The target was a NIPSNAP domain-containing protein.

Target sequence: MIVDHRVYTIRPTRVADWVALYREKGYPLQERYLGRCLGWYVPVEGRHDQVVHLWAYEDQADRERRRAALYADPDWQAYLAEMKRADLLLTMENRILAPTDFSPVP

Starting nanobody (VHH) sequence: EVQLVESGGGLVQAGGSLRLSCAASGFTFQLPLMGWYRQAPGKQRVVVASITANGNTKYPDSVKGRFTISRDNAKNTVYLQMNSLKPEDTAVYYCAKESAAKMDEFDHWGQGTQVTVSS

Here is the predicted structure of the unmutated complex.
């Protein structure tokens, strides 16, 4: 099992706008196609212009297959085009992690 | 080896309820979409419930509002709560695991459990 830890930086003052569009049009597609969402967060303190989310997969090949299926969906392409026009997302970062044997979630 | 074992079927009067269980093993249970399908004698199989890894559920109109799918990742178990049962719900019910490679295709299923609804 692997975990994709993702951190997106959003334009300052616009995090709520990004989250609203994602909740309506992005998350329903990702939750169907991607692995298991382990959590989806906004910071309480620190970098308030970021969102953090984690996804579990069997392995890198499983992640690649699921992401390919997502990107082939026309509704996902429409969402990406809408998000590009909104111009809210500044950066995307991720890390691929492996759980330890003492991790409370696999 | 993927294994799915259904239980909880039986005979029930119209208007009654049943809860089906599916014990799963041989795969990382929390990752695939899980579902239930049914097959009545002489009919094609139809999916009656699905649940994603993230808890999103789908139902055809024929059972929506009456059937509820759920999953318990701690017990590697999928459930189907069936309420307000009708004679047309009489079928063999199968628990199924979706293929990660192809959306809307189940690649493994159990041996099924019979549900019979009497009028």
């Amino acid at each position: 099992m692997i975990v994709d830890h993702r951190v997106y930086t959003i334009r300052p003052t616009r995090v709520a706008d990004w989250v609203a569009l994602y909740r309506e049009k992005g998350y329903p597609l990702q939750e169907r196609y991607l692995g298991r969402c382990l959590g989806w967060y906004v910071p309480v303190e620190g970098r308030h212009d970021q969102v953090v989310h984690l996804w579990a997969y069997e392995d890198q090949a499983d992640r690649e297959r699921r992401r390919a299926a997502l990107y082939a969906d026309p509704d996902w392409q429409a969402y990406l085009a809408e998000m590009k026009r909104a111009d809210l997302l500044l950066t995307m970062e991720n890390r691929i992690l492996a759980p330890t044997d003492f991790s409370p979630v696999p | 080896e993927v294994q799915l074992v259904e239980s909880g079927g039986g005979l029930v009067q119209a208007g009654g309820s049943l809860r089906l269980s599916c014990a799963a093993s041989g795969f990382t249970f929390q990752l695939p979409l899980m579902g239930w399908y049914r097959q009545a004698p002489g009919k094609q199989r139809v999916v009656v419930a699905s649940i994603t890894a993230n808890g999103n559920t789908k139902y055809p109109d024929s059972v929506k509002g009456r059937f509820t799918i759920s999953r318990d990742n701690a017990k590697n178990t999928v459930y189907l709560q069936m309420n307000s049962l009708k004679p047309e719900d009489t079928a063999v019910y199968y628990c199924a695991k979706e293929s990660a490679a192809k959306m809307d295709e189940f690649d493994h299923w159990g041996q099924g459990t019979q549900v019979t609804v009497s009028s």

Every structure and every statement about binding below came from computational prediction, not from measurement.

The first design combined N54Q and M103W, and it scored far below the starting nanobody. Binder N54, in CDR2, had hydrogen-bonded to the backbone of target E31, G35 and C37, while M103, in CDR3, had rested against target R32 and Y33. The variant could not be placed reliably on the target, and the loss could not be assigned to either change.

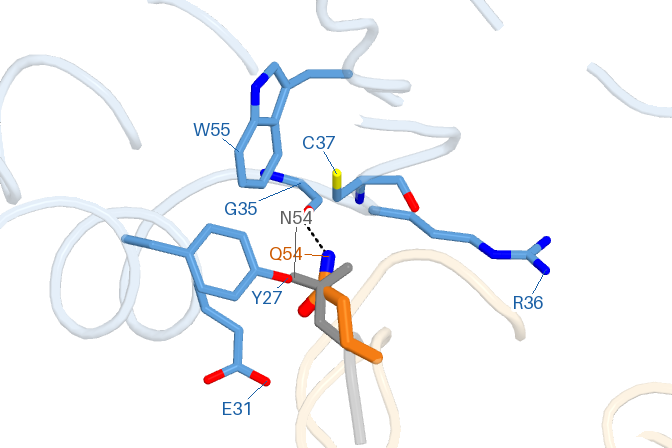
N54Q is shown with the old side chain in gray, the new one in orange and target residues, including E31, G35 and C37, in blue. Here and below, any dashes link polar atoms that lie close in one sampled model; the text goes by what most predictions agree on, which may be fewer bonds.

T28S with E98R was also computed to be strongly unfavorable. In the start, binder T28 hydrogen-bonded to target E58, and binder E98 formed a salt bridge with target R32. Reversing that charge may have introduced repulsion, but the changes came together and left no dependable model of the complex.

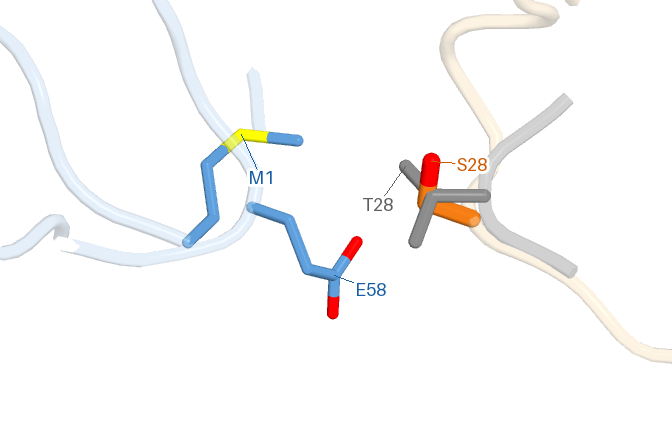
T28S is overlaid on the earlier design's pose beside target M1 and E58.

N54S alone gave a much poorer predicted binder than the start, with no well-defined binding position. Serine is polar but shorter than asparagine, and its hydroxyl probably could not replace an amide that bridged the backbone of target E31, G35 and C37.

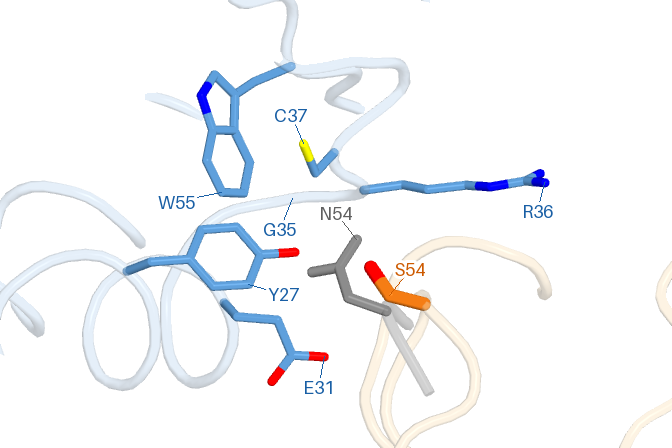
N54S is shown near target E31, G35, R36 and C37.

Pairing A53S with N54Q put the next design far below the start. Both original binder residues had lain against target R36, beside the backbone bonds of N54, and the variant's placement was uncertain. Glutamine keeps the amide but carries it one carbon farther out, which may have misaligned those bonds, although A53S could also have contributed.

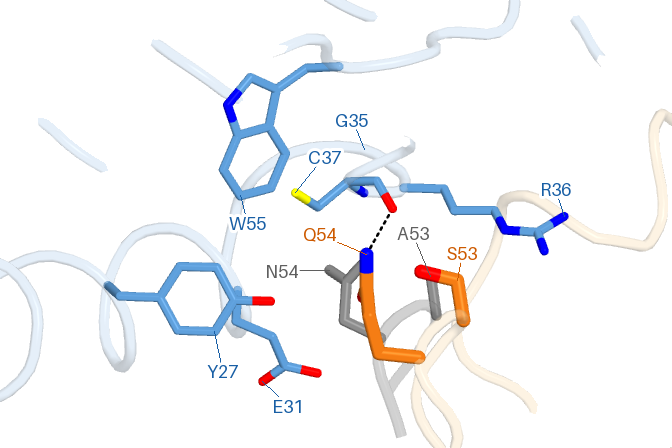
A53S and N54Q appear with target E31, G35, R36 and C37.

Q30S and T52F together were computed to be highly unfavorable, so the start remained the current lead. Binder Q30 had hydrogen-bonded to target R36 and touched M1, while binder T52 had hydrogen-bonded to target E31 and touched R32. No reliable complex emerged. Either serine's shorter reach or the replacement of a hydroxyl by a bulky ring could have been responsible.

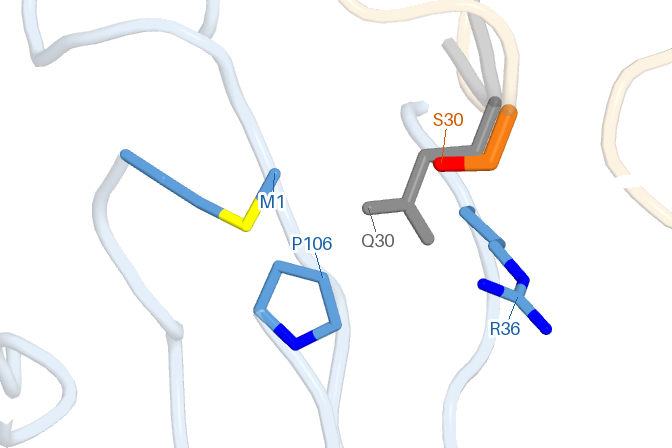
Q30S is laid onto the earlier design's pose near target M1, R36 and P106.

L31I, in CDR1, scored above the start and became the current lead. Leucine had contacted target M1, A56, Y57 and E58, whereas isoleucine settled against A56 and Y57. The gain thus came without wider contact, and may have reflected a better fit of the β-branched side chain against this target strand.

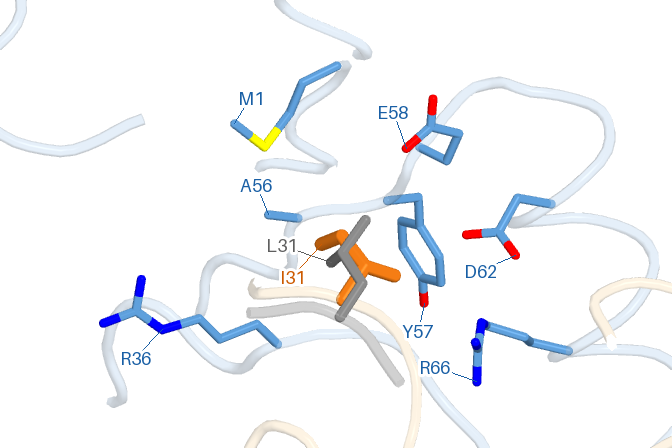
L31I is shown among target M1, A56, Y57 and E58.

Adding P32Y left the design about level with the current lead, and the change was not kept. Proline had grazed target R66, and tyrosine only brushed R66 and E58. The backbone of binder I31 gained a hydrogen bond to target R66, while binder E98 lost the salt bridge it made to that arginine in the lead. The two effects may have cancelled.

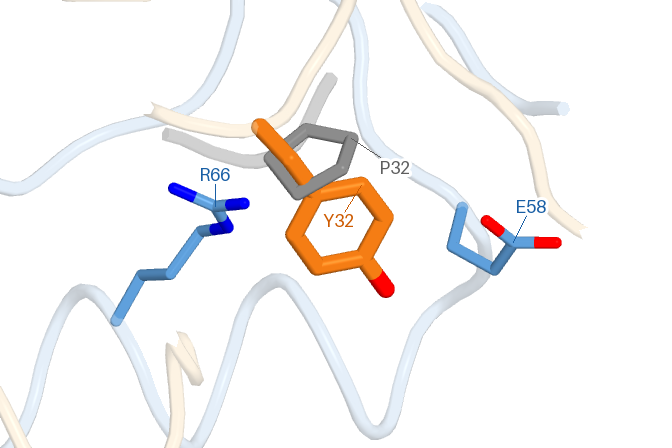
P32Y appears beside target E58 and R66.

T28H made a far poorer predicted binder than the current lead. Threonine had only skimmed target M1 and E58 in that lead, whereas histidine pressed against both and hydrogen-bonded to E58 through its side chain and backbone. These added contacts did not explain the decline.

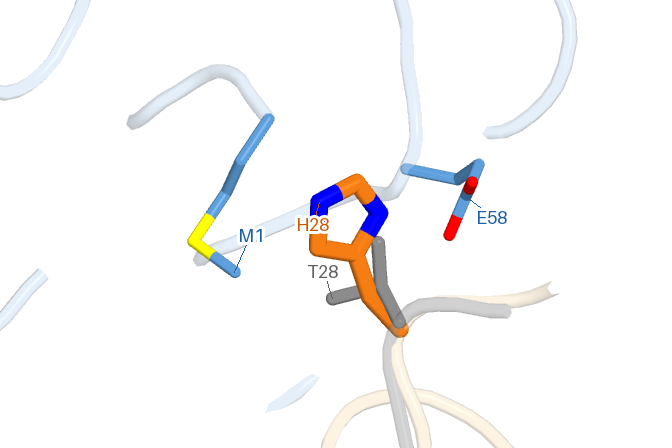
T28H is shown with target M1 and E58.

The design carrying Q30R also scored far below the current lead. Glutamine had hydrogen-bonded to target R36. Arginine lost that bond, lay against target M1, R36 and P106, and bonded to the P106 backbone instead. Replacing a neutral partner of R36 with another positive charge was plausibly costly in this setting.

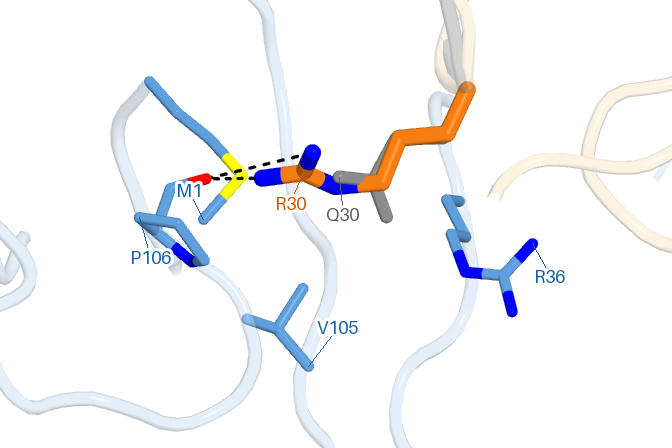
Q30R is drawn with target M1, R36, V105 and P106.

N54H was computed to be unfavorable relative to the current lead. Histidine hydrogen-bonded to target E31 and kept the bond to the C37 backbone, but lost those to the backbone of E31 and G35. A new bond from the backbone of binder A53 to target R36 apparently did not make up the difference.

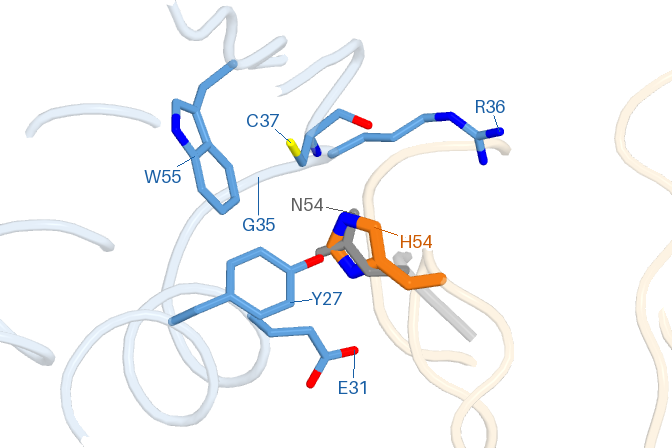
N54H appears near target E31, G35, R36 and C37.

With L33V, the nanobody scored below the current lead. Binder L33 had made glancing contact with target R32, and the shorter valine had no consistent contact with the target. That light touch may have mattered, or leucine may have supported the neighboring binder loops.

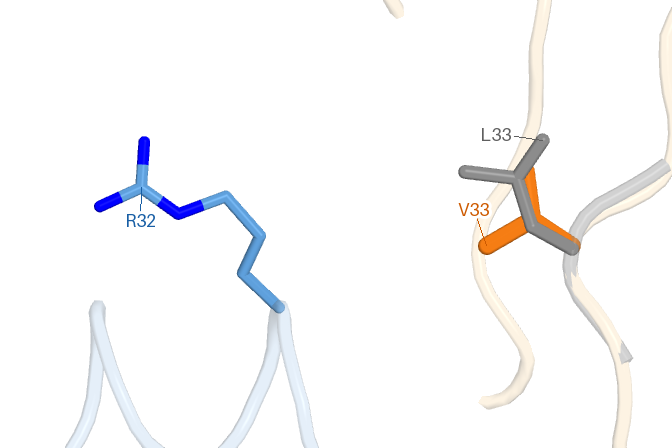
L33V is shown beside target R32.

Two CDR3 changes, M103P and D104I, produced a better predicted binder, and both joined L31I in the current lead. Methionine had leaned on target Y33, whereas proline met the helical target residues R65, R66 and A69. At binder position 104, a salt bridge to target R32 gave way to isoleucine packing against R32 and Y33. Broader nonpolar contact seemingly outweighed the lost charge pair, though neither change was tested alone.

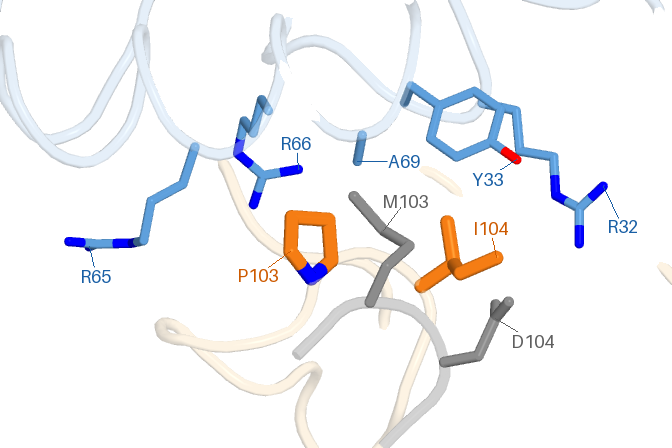
M103P and D104I are drawn with target R32, Y33, R65, R66 and A69.

I31A scored below this new lead. Isoleucine's packing against target A56 and Y57 disappeared, and alanine only grazed target E58 and R66. Binder Q30 also lost its hydrogen bond to target R36, and packing against target E31 shifted from binder N54 to T52. A methyl group was probably too small to hold CDR1 against the strand.

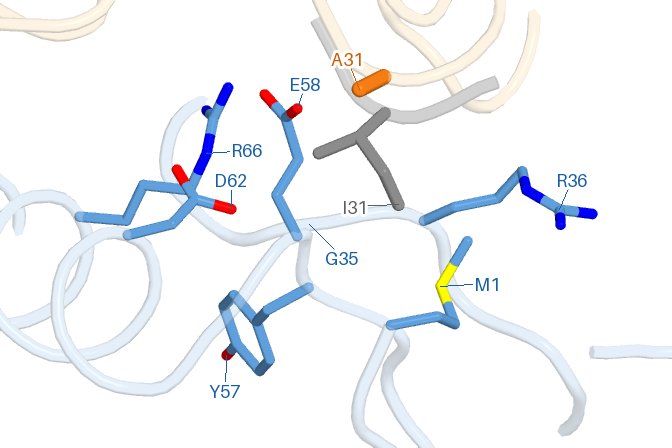
I31A appears with target R36, Y57, E58 and R66.

N54D was computed to be strongly unfavorable against the current lead, and no trustworthy binding arrangement was found. Aspartate has nearly the shape of asparagine, but its charged side chain cannot donate hydrogen bonds to backbone carbonyls. It would also lie near the acidic target E31, so both lost bonding and repulsion were plausible causes.

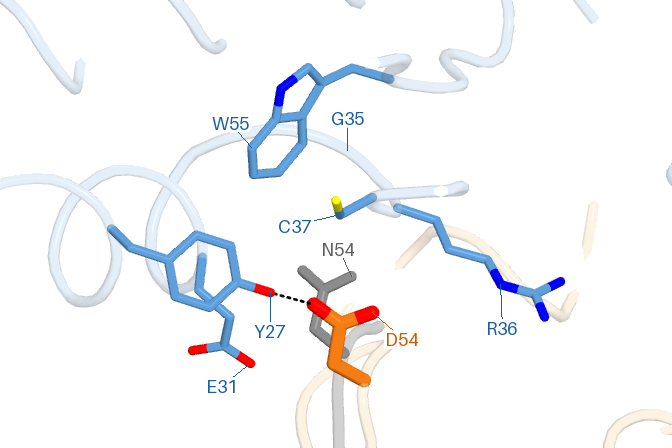
N54D is shown near target E31, G35 and C37.

N54I yielded a poorer predicted binder than the current lead. Isoleucine stayed in contact with target E31, now joined there by binder T52, but the backbone hydrogen bonds and the contact with target R36 were gone. Nonpolar packing appeared to be an inadequate substitute for the amide.

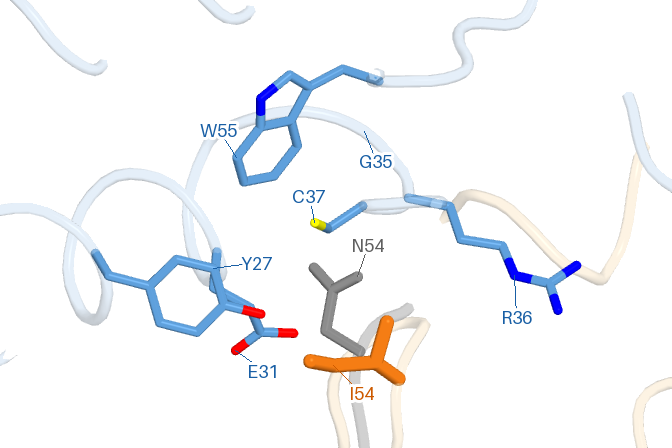
N54I is drawn with target E31, G35, R36 and C37.

Combined with K58E, N54S scored below the current lead. Serine touched target E31 and retained only the backbone bond to C37. The change at binder position 58 removed a positive charge close to target R32, but glutamate found no steady partner. Any relief of repulsion was presumably too small to offset the reduced bonding at position 54.

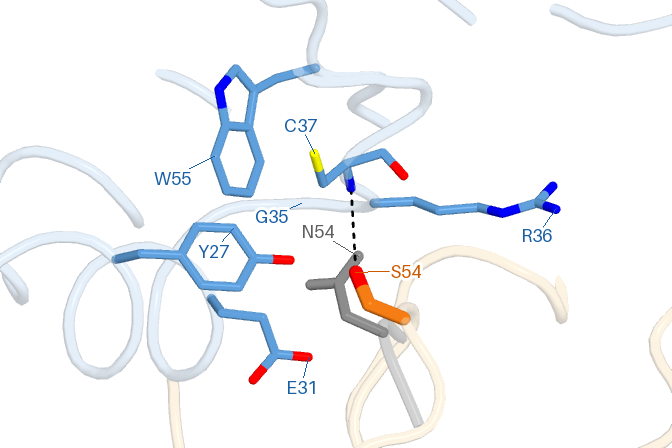
N54S appears beside target E31, G35 and C37.

P32Y, now made on the lead carrying both CDR3 changes, was computed to be favorable and was carried forward. Tyrosine again only brushed target E58 and R66. Binder I31 gained a backbone hydrogen bond to target R66 and exchanged contact with A56 for E58. In CDR2, T52 gained packing against target E31 and N54 lost it against target R36. This time no loss of a binder E98 salt bridge accompanied the new bond, which may explain the different outcome.

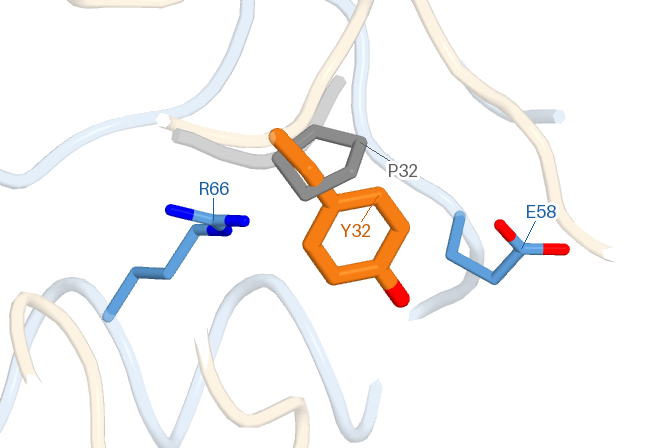
P32Y is shown with target E58 and R66.

Q30R together with I31F scored above the current lead and replaced it. Phenylalanine kept the backbone bond to target R66 and the contacts with M1, Y57 and E58, and also reached R36 and A56. Arginine traded the hydrogen bond to target R36 for one to the P106 backbone, while staying near the like charge of R36. Binder Y32 now hydrogen-bonded to and lay against target E58, and binder T52 met target R32, although binder T28 and A53 lost packing against target M1 and R36, respectively. Since Q30R alone had fared badly on an earlier lead, the wider aromatic contact was a plausible source of the gain, but no design isolated it.

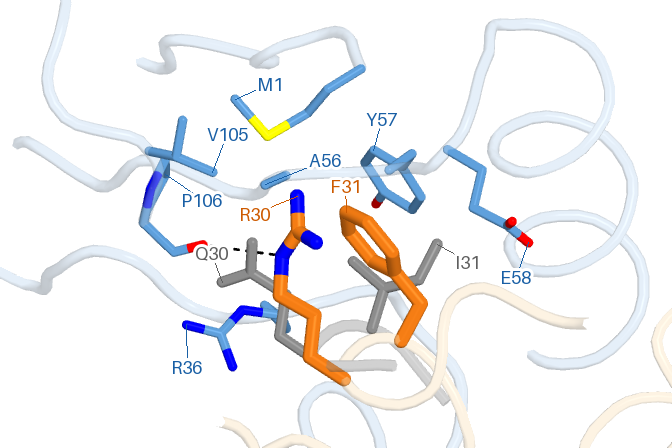
Q30R and I31F appear among target M1, R36, A56, Y57, E58 and P106.

N54Y with K58Y gave a far poorer predicted binder than the current lead. Binder N54 had held the backbone of target E31, G35 and C37, and binder K58 had rested against target R32 despite their like charges. The variant had no reliable placement. A tyrosine ring may not have fitted the site of the small amide, though the effect of K58Y could not be separated.

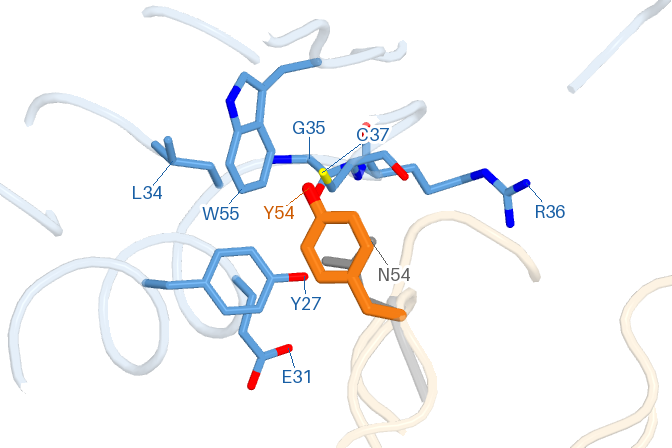
N54Y is overlaid on the earlier design's pose near target E31, G35, R36 and C37.

The best design overall carried Q30R, L31F, P32Y, M103P and D104I. It scored far above the start, and its interface was predicted with confidence.

Final sequence: EVQLVESGGGLVQAGGSLRLSCAASGFTFRFYLMGWYRQAPGKQRVVVASITANGNTKYPDSVKGRFTISRDNAKNTVYLQMNSLKPEDTAVYYCAKESAAKPIEFDHWGQGTQVTVSS

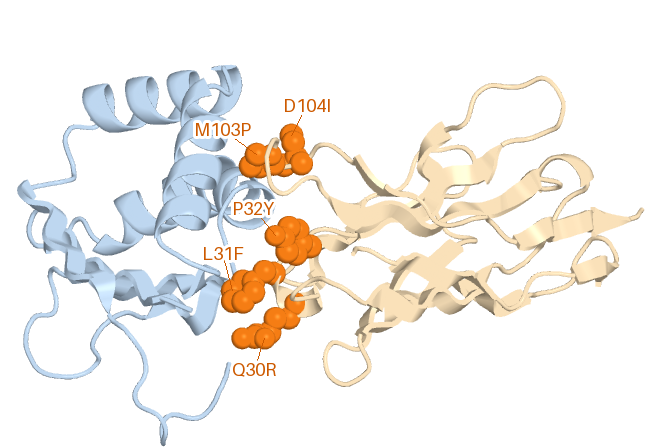
The whole final complex is shown with the target in pale blue, the binder in pale orange and side chains that differ from the start as orange spheres.

Against this target, the predictions most consistently favored asparagine at binder position 54, where its neutral amide bonded to the backbone of target E31, G35 and C37, flanked by binder T52 and N56 bonding to target E31. In CDR1 they favored a large hydrophobic residue at position 31 against the target strand around Y57, with F31 and R30 best as a pair, and with binder T28 and Y32 bonding to target E58. In CDR3 they favored P103 and I104 together against the target helices, while binder E98 kept a salt bridge to target R66. They argued against replacing N54, shortening the side chains at 31 or 33, and placing histidine at 28. R30 and Y32 appeared in better predicted binders only alongside other changes, so neither was favored independently of its surroundings.